# Mutations in an antibody Fv modelled against a Myrtoideae histidine-containing phosphotransfer protein

Target sequence: MMDLINSFLRDGDNSMRDLADLLNARNVDFTKVTTAAHLIKGGGNSLGGCRVVAAARALINASFDQDKLRCETSHEWVVNEYYHFRDILRTLYQMERAVINNESRRRG

Starting Fv: VH: DVQLQESGPSLVKPSQTLSLTCSVTGDSIRFPILSWIRKFPGNRLEYMGYVNPEDYPYYNPSLKSRISITRDTSKNQYYLDLNSVTTEDTATYYCANFGGRYWGQGTLVTVSA VL: DIVLTQSPATLSVTPGNSVSLSCRASQSVGNNLHWYQQKSHESPRLLIKAASTRMSGIPSRFSGSGSGTDFTLSINSVETEDFGMYFCQQNLGSPSTFGGGTKLEIK

Here is the predicted structure of the unmutated complex.
């Protein structure tokens, strides 16, 4: 669980930067937009992030249609939901660390 | 092209509900998220909130007990209800897409006895 | 809430001179910082999104820079139509928030 959270947060943070750059380009590489959005969707599904999954799906659909405006508006939605979910995951990570540390002290 | 227009009353009495409609025209574009923003006298902007395409609300906590944002996608309309208004709710109310590229012209709502 | 502090509150400038407007966030917003212009009796107009991306139709004399907590809007060679209010917005944290604004006025 903690390894999955860490991997998702690293990949997600990188994807947020990548998406911003991709959508600012003169000619949008929609294949790379789709790839970045699928990474977010997949991690969101694995971790129960229903709202970030919904936003990522909207971006994937907009990218499949090569609709730059919908990609921009869906990207803004993805960013919002990703960072909200990230705060939740960071809280869960800290709670898991606290439980592990407490169990080690009790056994010791 | 895309146009947003706010409509509703310009005068509301204290304790009543302020109800506004945002109509989106220009059929080539549907916004997944449309937001409500207001500007108080003195040039202070406040982001009020929105609902996502699954009707999950994102409201400013300062308004959470009083605000309701809904939509009718078949009419391409978005609605703002603000309950129990006071004179402090006097402001120009705007709808805008989530990214802020498209804004309505704004409608001034005065709350006065 | 993430507080955006804009400075100066008022900036007086002679047309032709260059200016810089500051926006500081109380915590990092990455590059999720947007700049708007609002003239009297008009709706806000998005100038710069994502800290540095100038919107289509915005003159090249406008540019944005910064990341994290410190952001700058630069106007090289201010023109008479540039006078008005300038707001920054972060749309990363919930709720989204705006700065208090900088009034750009003729000196």
């Amino acid at each position: 669980m903690m390894d999955l959270i860490n991997s998702f947060l690293r990949d997600g943070d990188n994807s947020m930067r990548d998406l911003a750059d991709l959508l600012n380009a003169r000619n949008v590489d929609f294949t790379k937009v789709t790839t970045a959005a699928h990474l977010i969707k997949g991690g969101g599904n694995s971790l129960g992030g229903c709202r970030v999954v919904a936003a990522a799906r909207a971006l994937i659909n907009a990218s499949f249609d090569q609709d730059k405006l919908r990609c921009e508006t869906s990207h803004e939605w993805v960013v919002n939901e990703y960072y909200h979910f990230r705060d939740i995951l960071r809280t869960l990570y800290q709670m898991e660390r606290a439980v592990i540390n407490n169990e080690s002290r009790r056994r010791g | 092209d895309v146009q947003l227009q706010e409509s509703g009353p310009s005068l509301v009495k204290p304790s009543q509900t302020l109800s506004l409609t945002c109509s989106v025209t220009g059929d080539s574009i549907r916004f997944p998220i449309l937001s409500w923003i207001r500007k108080f006298p003195g040039n202070r902007l406040e982001y009020m909130g929105y609902v996502n395409p699954e009707d999950y609300p994102y409201y400013n906590p300062s308004l959470k007990s009083r605000i309701s944002i809904t939509r009718d996608t078949s009419k391409n309309q978005y609605y703002l209800d603000l309950n129990s208004v006071t004179t402090e709710d006097t402001a120009t109310y705007y709808c805008a897409n989530f990214g802020g590229r498209y804004w309505g012209q704004g409608t001034l709502v005065t709350v006065s006895a | 809430d993430i507080v955006l502090t804009q400075s100066p509150a008022t900036l007086s400038v002679t047309p032709g001179n260059s200016v810089s407007l500051s926006c500081r966030a109380s915590q990092s917003v990455g590059n999720n910082l947007h700049w708007y212009q609002q003239k009297s009796h008009e709706s806000p107009r998005l100038l710069i999104k994502a800290a540095s991306t100038r919107m289509s139709g915005i003159p090249s004399r406008f540019s944005g820079s910064g990341s994290g907590t410190d952001f700058t809007l630069s106007i090289n060679s201010v023109e008479t139509e540039d006078f008005g209010m300038y707001f920054c917005q972060q749309n990363l944290g919930s709720p989204s928030t705006f700065g208090g604004g900088t009034k750009l006025e003729i000196k």

The starting Fv sits on a helical face of the histidine-containing phosphotransfer protein. VH Ile33, VH Asn52 and VH Pro53 gather around target Trp77, while CDR-H3 meets target Glu72, Glu76 and Asn80. CDR-H2 also reaches target Arg51 and Glu81, and VL Leu92 rests on target Tyr83.

All structures and outcomes are computed, not measured. Numbering is sequential along each chain; binder residues carry VH or VL, and unprefixed residues belong to the target. Each round starts from the parent sequence, the best design so far, and is compared with it.

## Round 1: VH I29V/N52S/Y58R

In the parent sequence, VH Ile29 lies against Leu69, VH Asn52 contacts Trp77, and VH Tyr58 hydrogen-bonds to Arg51 and Glu81. The variant ranks lower and is dropped. It cannot be placed reliably, so repulsion between VH Arg58 and Arg51 is only a possible cause.

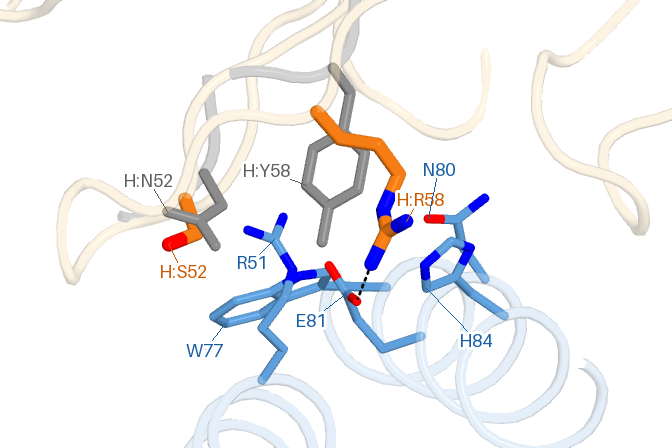
VH Y58R/N52S near Arg51, Trp77 and Glu81, with old side chains gray, new ones orange and target residues blue. The close-ups each come from a single predicted structure, whose polar contacts are dashed; the text goes by what most predictions agree on, which may be fewer bonds.

## Round 2: VH N52D and VL N91R

VH Asn52 rests on Trp77, whereas VL Asn91 in CDR-L3 has no stable contact. Predicted affinity increases, and both mutations are carried forward.

The Fv shifts, with VH Asp52 still on Trp77 and VL Arg91 making a backbone hydrogen bond with Asn80. VH Glu54 gains a salt bridge to Arg57, although the hydrogen bonds from VH Tyr50 to Asn80 and VH Tyr58 to Glu81 disappear. The new charges may complement Arg51 and the acidic patch around Glu76, but their contributions cannot be separated.

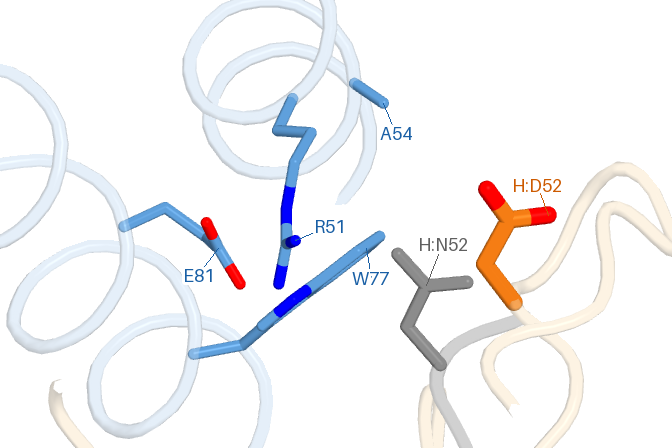
VH N52D beside Arg51, Ala54, Trp77 and Glu81.

## Round 3: VH Y56L/G99M

VH Tyr56 in CDR-H2 now lacks a regular partner, and VH Gly99 in CDR-H3 makes a backbone hydrogen bond to Glu76. The modelled interface deteriorates sharply, so the parent sequence stands. No dependable binding mode emerges, leaving no contacts to explain the loss.

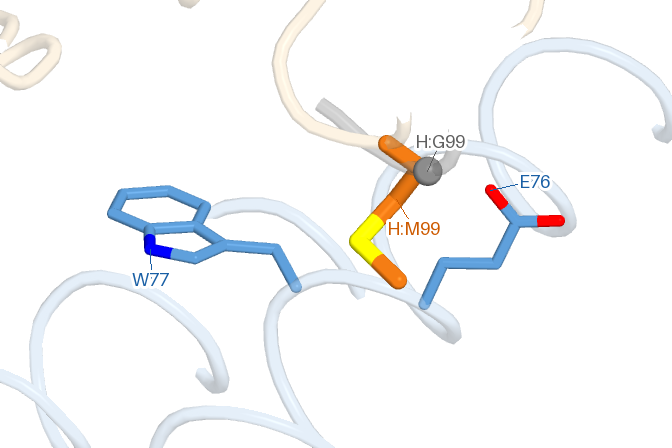
VH G99M next to Glu76 and Trp77.

## Round 4: VH I33V/Y50W

VH Ile33 in CDR-H1 presses on Trp77, while VH Tyr50 in CDR-H2 grazes Arg51, Trp77 and Glu81. The pair is expected to hurt and is not kept. Both new residues repeat the old contacts, so the cause is unclear; the shorter valine may cover less of the Trp77 ring.

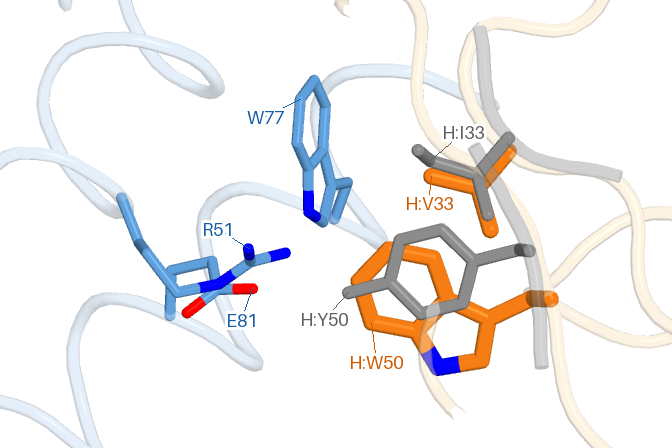
VH Y50W/I33V with Arg51, Trp77 and Glu81.

## Round 5: VH I29T/P32F/E54D

In CDR-H1, VH Ile29 has no lasting contact and VH Pro32 sits against Thr73 and Ser74; in CDR-H2, VH Glu54 pairs with Arg57. This variant ranks far lower and is discarded. Its placement is uncertain, but phenylalanine may crowd the helix, or aspartate may fall short of Arg57.

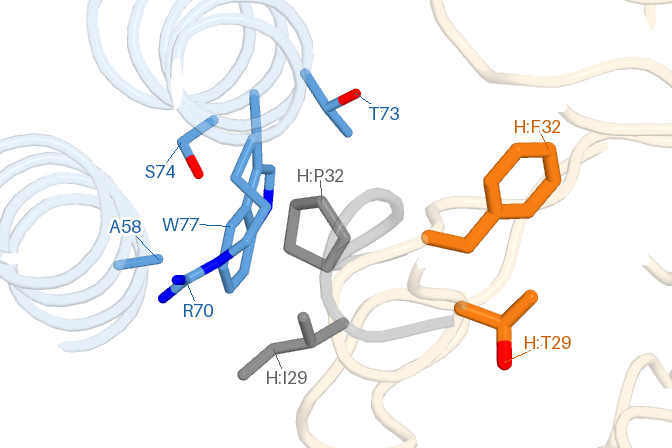
VH P32F/I29T near Arg70, Thr73, Ser74 and Trp77.

## Round 6: VH D52L/Y102S

VH Asp52 contacts Trp77, and VH Tyr102 in CDR-H3 brushes Leu69. Predicted affinity decreases, and neither mutation is retained. The Fv moves, putting VH Leu52 against Met16 and Ala20, while VH Ser102 finds no partner and CDR-H1 loses contacts with Thr73 and Ser74. Leucine may favor a different nonpolar patch at the expense of the existing fit.

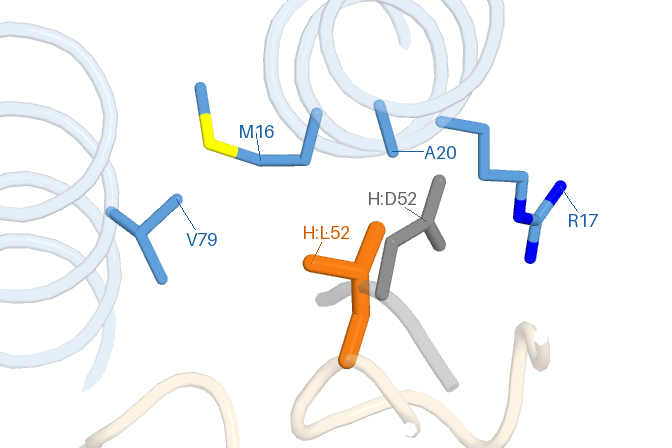
VH D52L near Met16, Arg17 and Ala20, with the old binder overlaid on the new pose.

## Round 7: VH F31S/E54Q

VH Phe31 in CDR-H1 lies on Thr73, and VH Glu54 forms the Arg57 salt bridge. The modelled interface deteriorates greatly, and the pair is rejected. No reliable arrangement is found; losing aromatic surface, negative charge or both could be responsible.

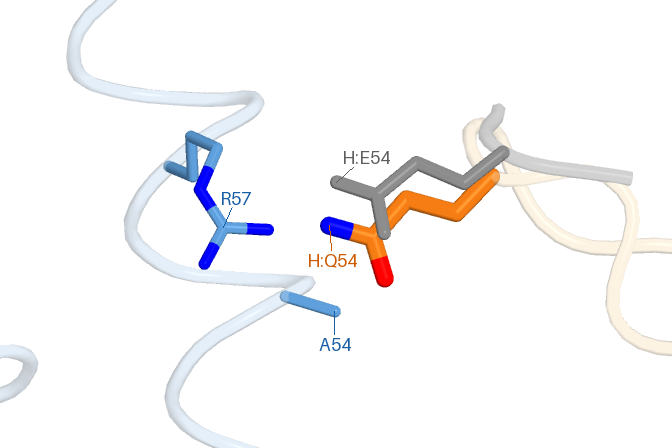
VH E54Q beside Ala54 and Arg57, with the variant overlaid on the earlier pose.

## Round 8: VH N97R/F98L

In CDR-H3, VH Asn97 hydrogen-bonds to Glu76, and VH Phe98 spans Glu76, Trp77 and Asn80. The variant ranks lower and is set aside.

VH Arg97 forms a salt bridge with Glu76, but VH Leu98 keeps only Trp77. The Fv shifts, breaking the backbone bond from VH Gly99 to Glu76 and bringing VH Asp52 near the similarly charged Glu81. These costs plausibly outweigh the new ion pair.

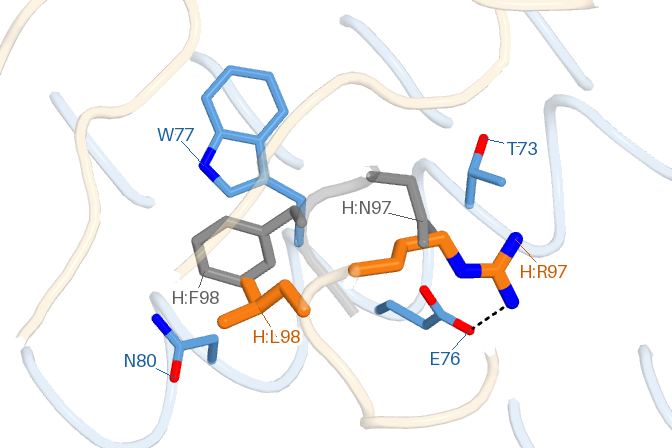
VH F98L/N97R against Thr73, Glu76, Trp77 and Asn80.

## Round 9: VH Y50F/E54I/G99S

VH Tyr50 skims Arg51, Trp77 and Glu81, VH Glu54 pairs with Arg57, and the VH Gly99 backbone bonds to Glu76. Predicted affinity decreases steeply, leaving the parent sequence in place. The variant has no well-defined position on the target. All three variants replacing VH Glu54 share this behavior, suggesting that its salt bridge matters in this parent sequence, although each carries other mutations.

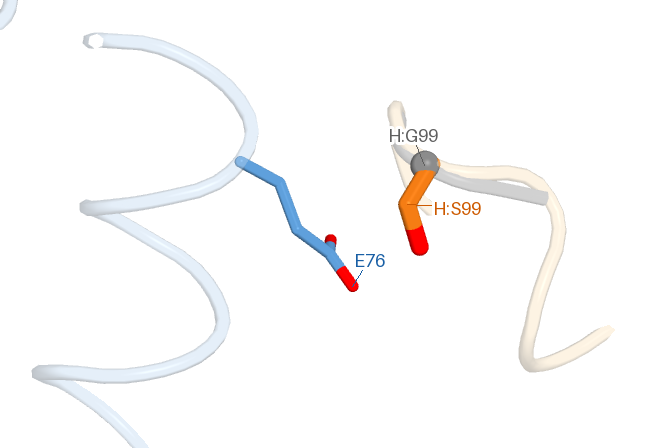
VH G99S beside Glu76, with the variant overlaid on the earlier pose.

## Round 10: VH Y56L/G99M and VL N32R

VL Asn32 in CDR-L1 hydrogen-bonds to Asn80, VH Gly99 bonds to Glu76 through its backbone, and VH Tyr56 has no consistent contact. The modelled interface improves greatly, and all three mutations enter the parent sequence.

VL Arg32 forms a salt bridge with Glu76 and lies along Val79 and Tyr83. VH Met99 also contacts Glu76, and VH Leu56 meets Arg51 through packing and a backbone hydrogen bond. As the Fv repositions, VH Arg30 reaches Arg70 and VH Tyr50 bonds to Asn80 and Glu81, while VH Phe31 and VH Pro32 loosen from Thr73.

Only VL N32R distinguishes this variant from round 3, so it accounts for the reversal in this background. Arginine probably suits the site because its charged tip reaches the acid while its long stem covers nonpolar neighbors. Whether the VH mutations add anything is unresolved.

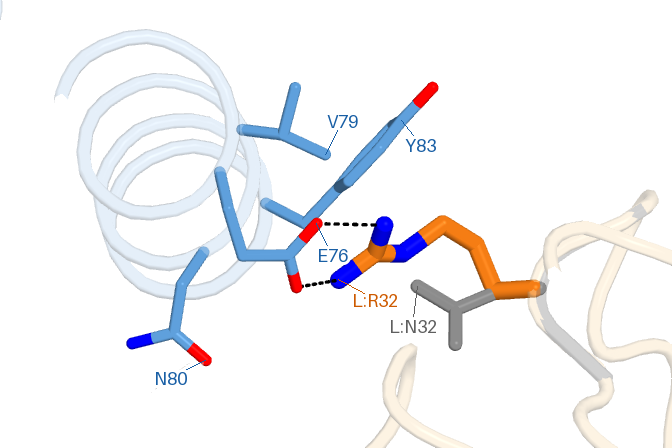
VL N32R with Glu76, Val79, Asn80 and Tyr83, the old binder overlaid on the new pose.

## Round 11: VH P32T and VL S94H

VH Pro32 now only grazes Thr73, as VL Ser94 in CDR-L3 does His84. The combination is expected to hurt substantially and is dropped. Neither new residue holds a contact, and VH Arg30 loses Asp67, Leu69 and Arg70, although salt bridges to Arg57 and Glu72 appear elsewhere. Proline may hold CDR-H1 in a shape that presents VH Arg30.

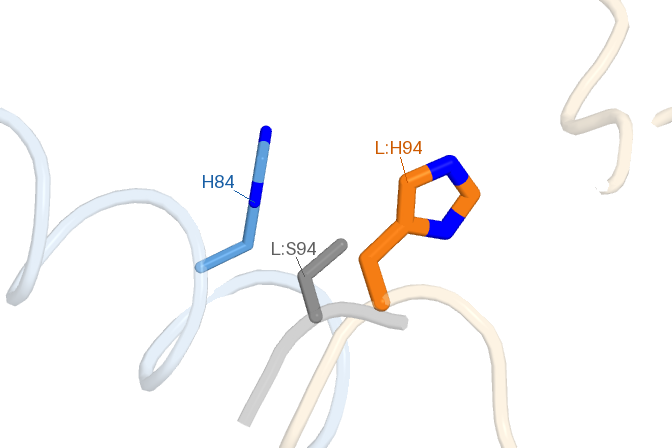
VL S94H near His84.

## Round 12: VH D52E/Y58F

VH Asp52 pairs with Arg51, contacts Trp77 and sits close to Glu81; VH Tyr58 lightly touches Arg51. The variant ranks much lower and is not retained. VH Glu52 keeps those neighbors and adds a hydrogen bond to Trp77, VH Phe58 stays peripheral, and VH Arg30 loses a backbone bond with Thr73. These modest differences do not explain so large a drop.

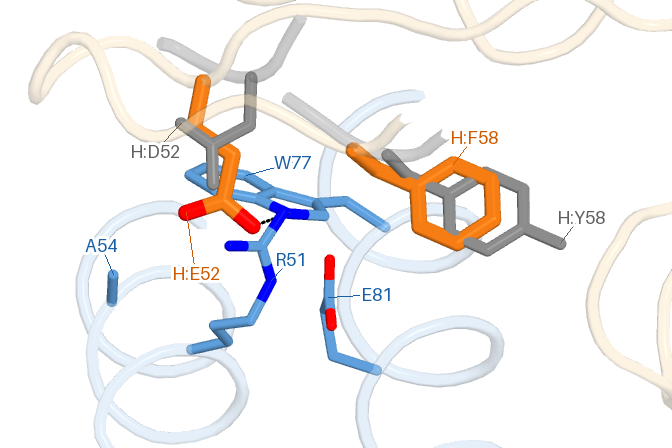
VH D52E/Y58F around Arg51, Trp77 and Glu81.

## Round 13: VL R91N/L92N

In CDR-L3, VL Arg91 now forms a salt bridge with Glu76, and VL Leu92 rests on Tyr83. Predicted affinity decreases markedly, so both parent residues stay. The asparagines make only glancing contacts, and VL Arg32 also loses its bridge to Glu76. Short, neutral amides apparently cannot replace the combined charge pairing and nonpolar packing.

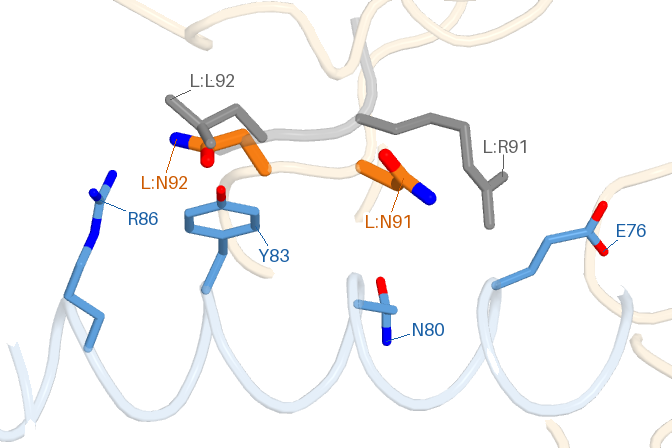
VL L92N/R91N near Glu76, Asn80, Tyr83 and Arg86.

## Round 14: VH P53T and VL H34F

VH Pro53 in CDR-H2 lies against Trp77, while VL His34 in CDR-L1 has no persistent contact. The variant ranks higher and becomes the parent sequence.

VH Thr53 stays on Trp77, and VL Phe34 just reaches Glu76. Glu72 gains packing from VH Met99 and a salt bridge from VH Arg101, while backbone bonds with Thr73 and Arg51 are lost. The benefit may be indirect, through a better-seated CDR-H3, and cannot be assigned to either mutation alone.

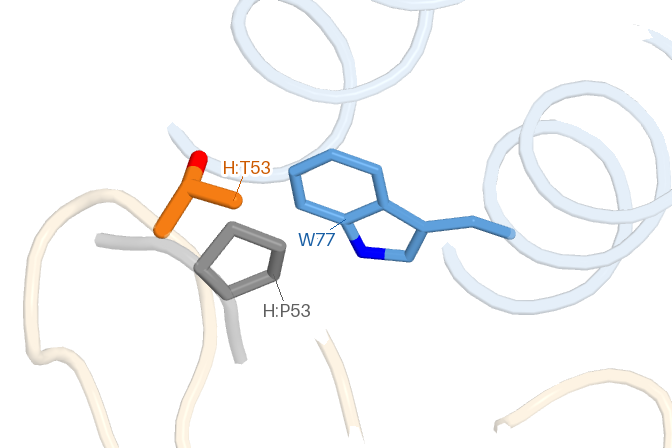
VH P53T against Trp77.

## Round 15: VH I33A and VL L92K

VH Ile33 and VL Leu92 cover Trp77 and Tyr83, respectively. The modelled interface deteriorates, and the mutations are discarded. Neither replacement keeps its contact, although VH Pro32 moves onto Thr73 and Trp77. Alanine is probably too short, and flexible, charged lysine may fit the tyrosine ring less well than leucine.

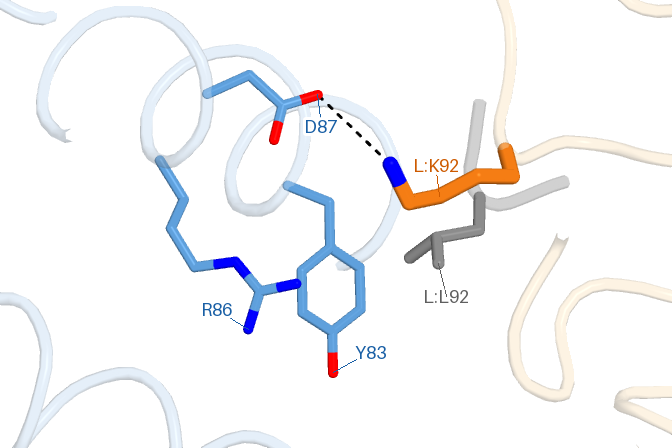
VL L92K near Tyr83, Arg86 and Asp87.

## Round 16: VH D52F/M99H and VL R91K

VH Asp52 contacts Trp77, VH Met99 spans Glu72 and Glu76, and VL Arg91 both lies against Glu76 and pairs with its charge. Together the mutations are expected to hurt severely, and none is kept.

VH Phe52 meets Ala58 and Trp77, VH His99 retains only Glu72, and VL Lys91 keeps the salt bridge without the packing. VH Thr53 leaves Trp77 and VH Leu56 leaves Arg51. A crowded CDR-H2 and thinner coverage of Glu76 may both contribute.

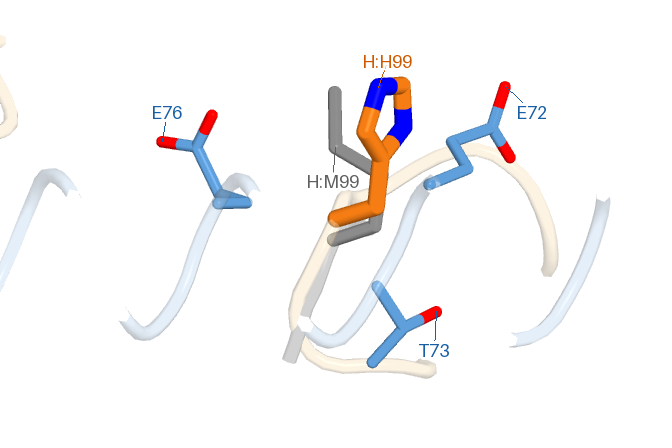
VH M99H beside Glu72, Thr73 and Glu76.

## Round 17: VH Y58I/Y102V and VL L92V

VH Tyr58 and VH Tyr102 make marginal contact with Arg51 and Leu69, respectively, and VL Leu92 sits on Tyr83. Predicted affinity decreases, and the parent sequence is unchanged. VH Ile58 settles against Arg51, but neither valine engages the target, and VH Tyr50 loses its bond to Asn80. VL Val92 may be too short to reach Tyr83.

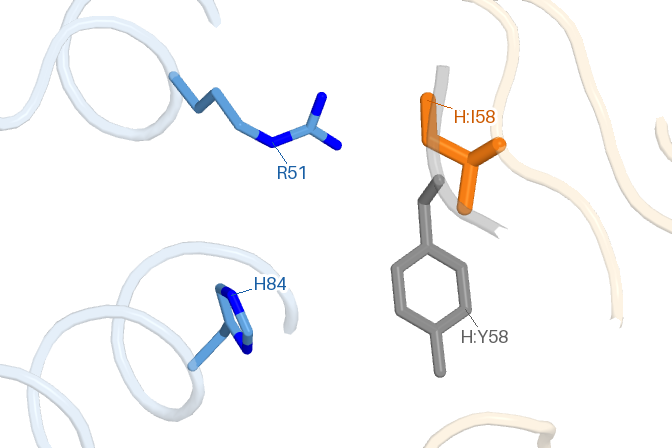
VH Y58I with Arg51 and His84.

## Round 18: VH I33F/R101W

VH Ile33 contacts Trp77, while VH Arg101 in CDR-H3 lies along Leu69 and pairs with Glu72. The variant ranks lower and is not adopted. The aromatic replacements keep Trp77 and Leu69, but the salt bridge disappears, as does the packing of VH Met99 on Glu72 and VH Arg30 on Asp67. The missing charge is a likely cause, though VH Phe33 may contribute.

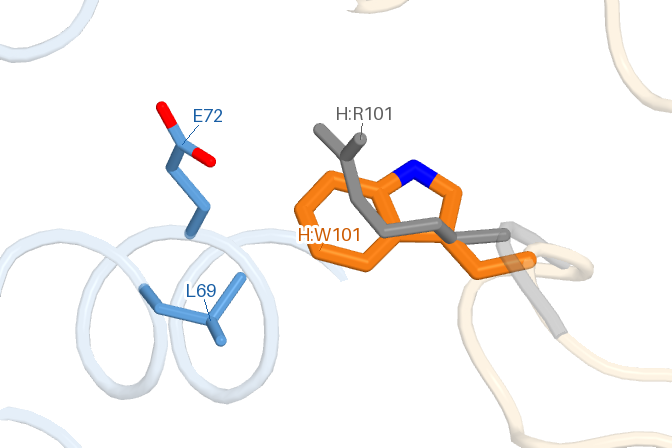
VH R101W beside Leu69 and Glu72.

## Final design: VH N52D/P53T/Y56L/G99M and VL N32R/H34F/N91R

The best design comes from round 14 and includes the mutations of rounds 2 and 10. It ranks far higher than the starting Fv, and its interface is predicted with confidence.

Final Fv: VH: DVQLQESGPSLVKPSQTLSLTCSVTGDSIRFPILSWIRKFPGNRLEYMGYVDTEDLPYYNPSLKSRISITRDTSKNQYYLDLNSVTTEDTATYYCANFMGRYWGQGTLVTVSA VL: DIVLTQSPATLSVTPGNSVSLSCRASQSVGNRLFWYQQKSHESPRLLIKAASTRMSGIPSRFSGSGSGTDFTLSINSVETEDFGMYFCQQRLGSPSTFGGGTKLEIK

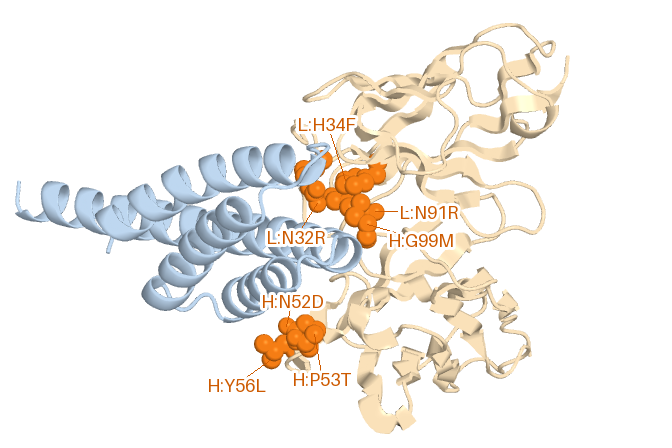
The final complex, with the target pale blue, the binder pale orange and side chains that differ from the start as orange spheres.

## What the target wants from a binder

The predictions favor long, positively charged side chains facing the target's acidic stretch. VL Arg32 and VL Arg91 pair with Glu76, VH Arg101 with Glu72, and VH Arg30 with Asp67. Each also packs against the target, and the evidence is most direct for VL Arg32.

They also favor close packing around the exposed aromatic rings. VH Ile33, VH Asp52, VH Thr53 and VH Phe98 surround Trp77, while VL Leu92 and VL Arg32 cover Tyr83. Nearby, flexible VH Met99 spans Glu72 and Glu76, VH Tyr50 hydrogen-bonds to Asn80 and Glu81, and VH Leu56 and the VH Pro57 backbone hold Arg51.

The predictions disfavor replacing the arginines at VL 91 or VH 101, resizing VH Ile33, enlarging VH Asp52, shrinking VH Phe98, or making VL Leu92 shorter or polar. VH Pro32 also appears worth keeping despite its slight contact. These cautions come from combined mutations, so they are inferences for any single position. An added salt bridge is not enough by itself, since several variants gain one and still rank lower.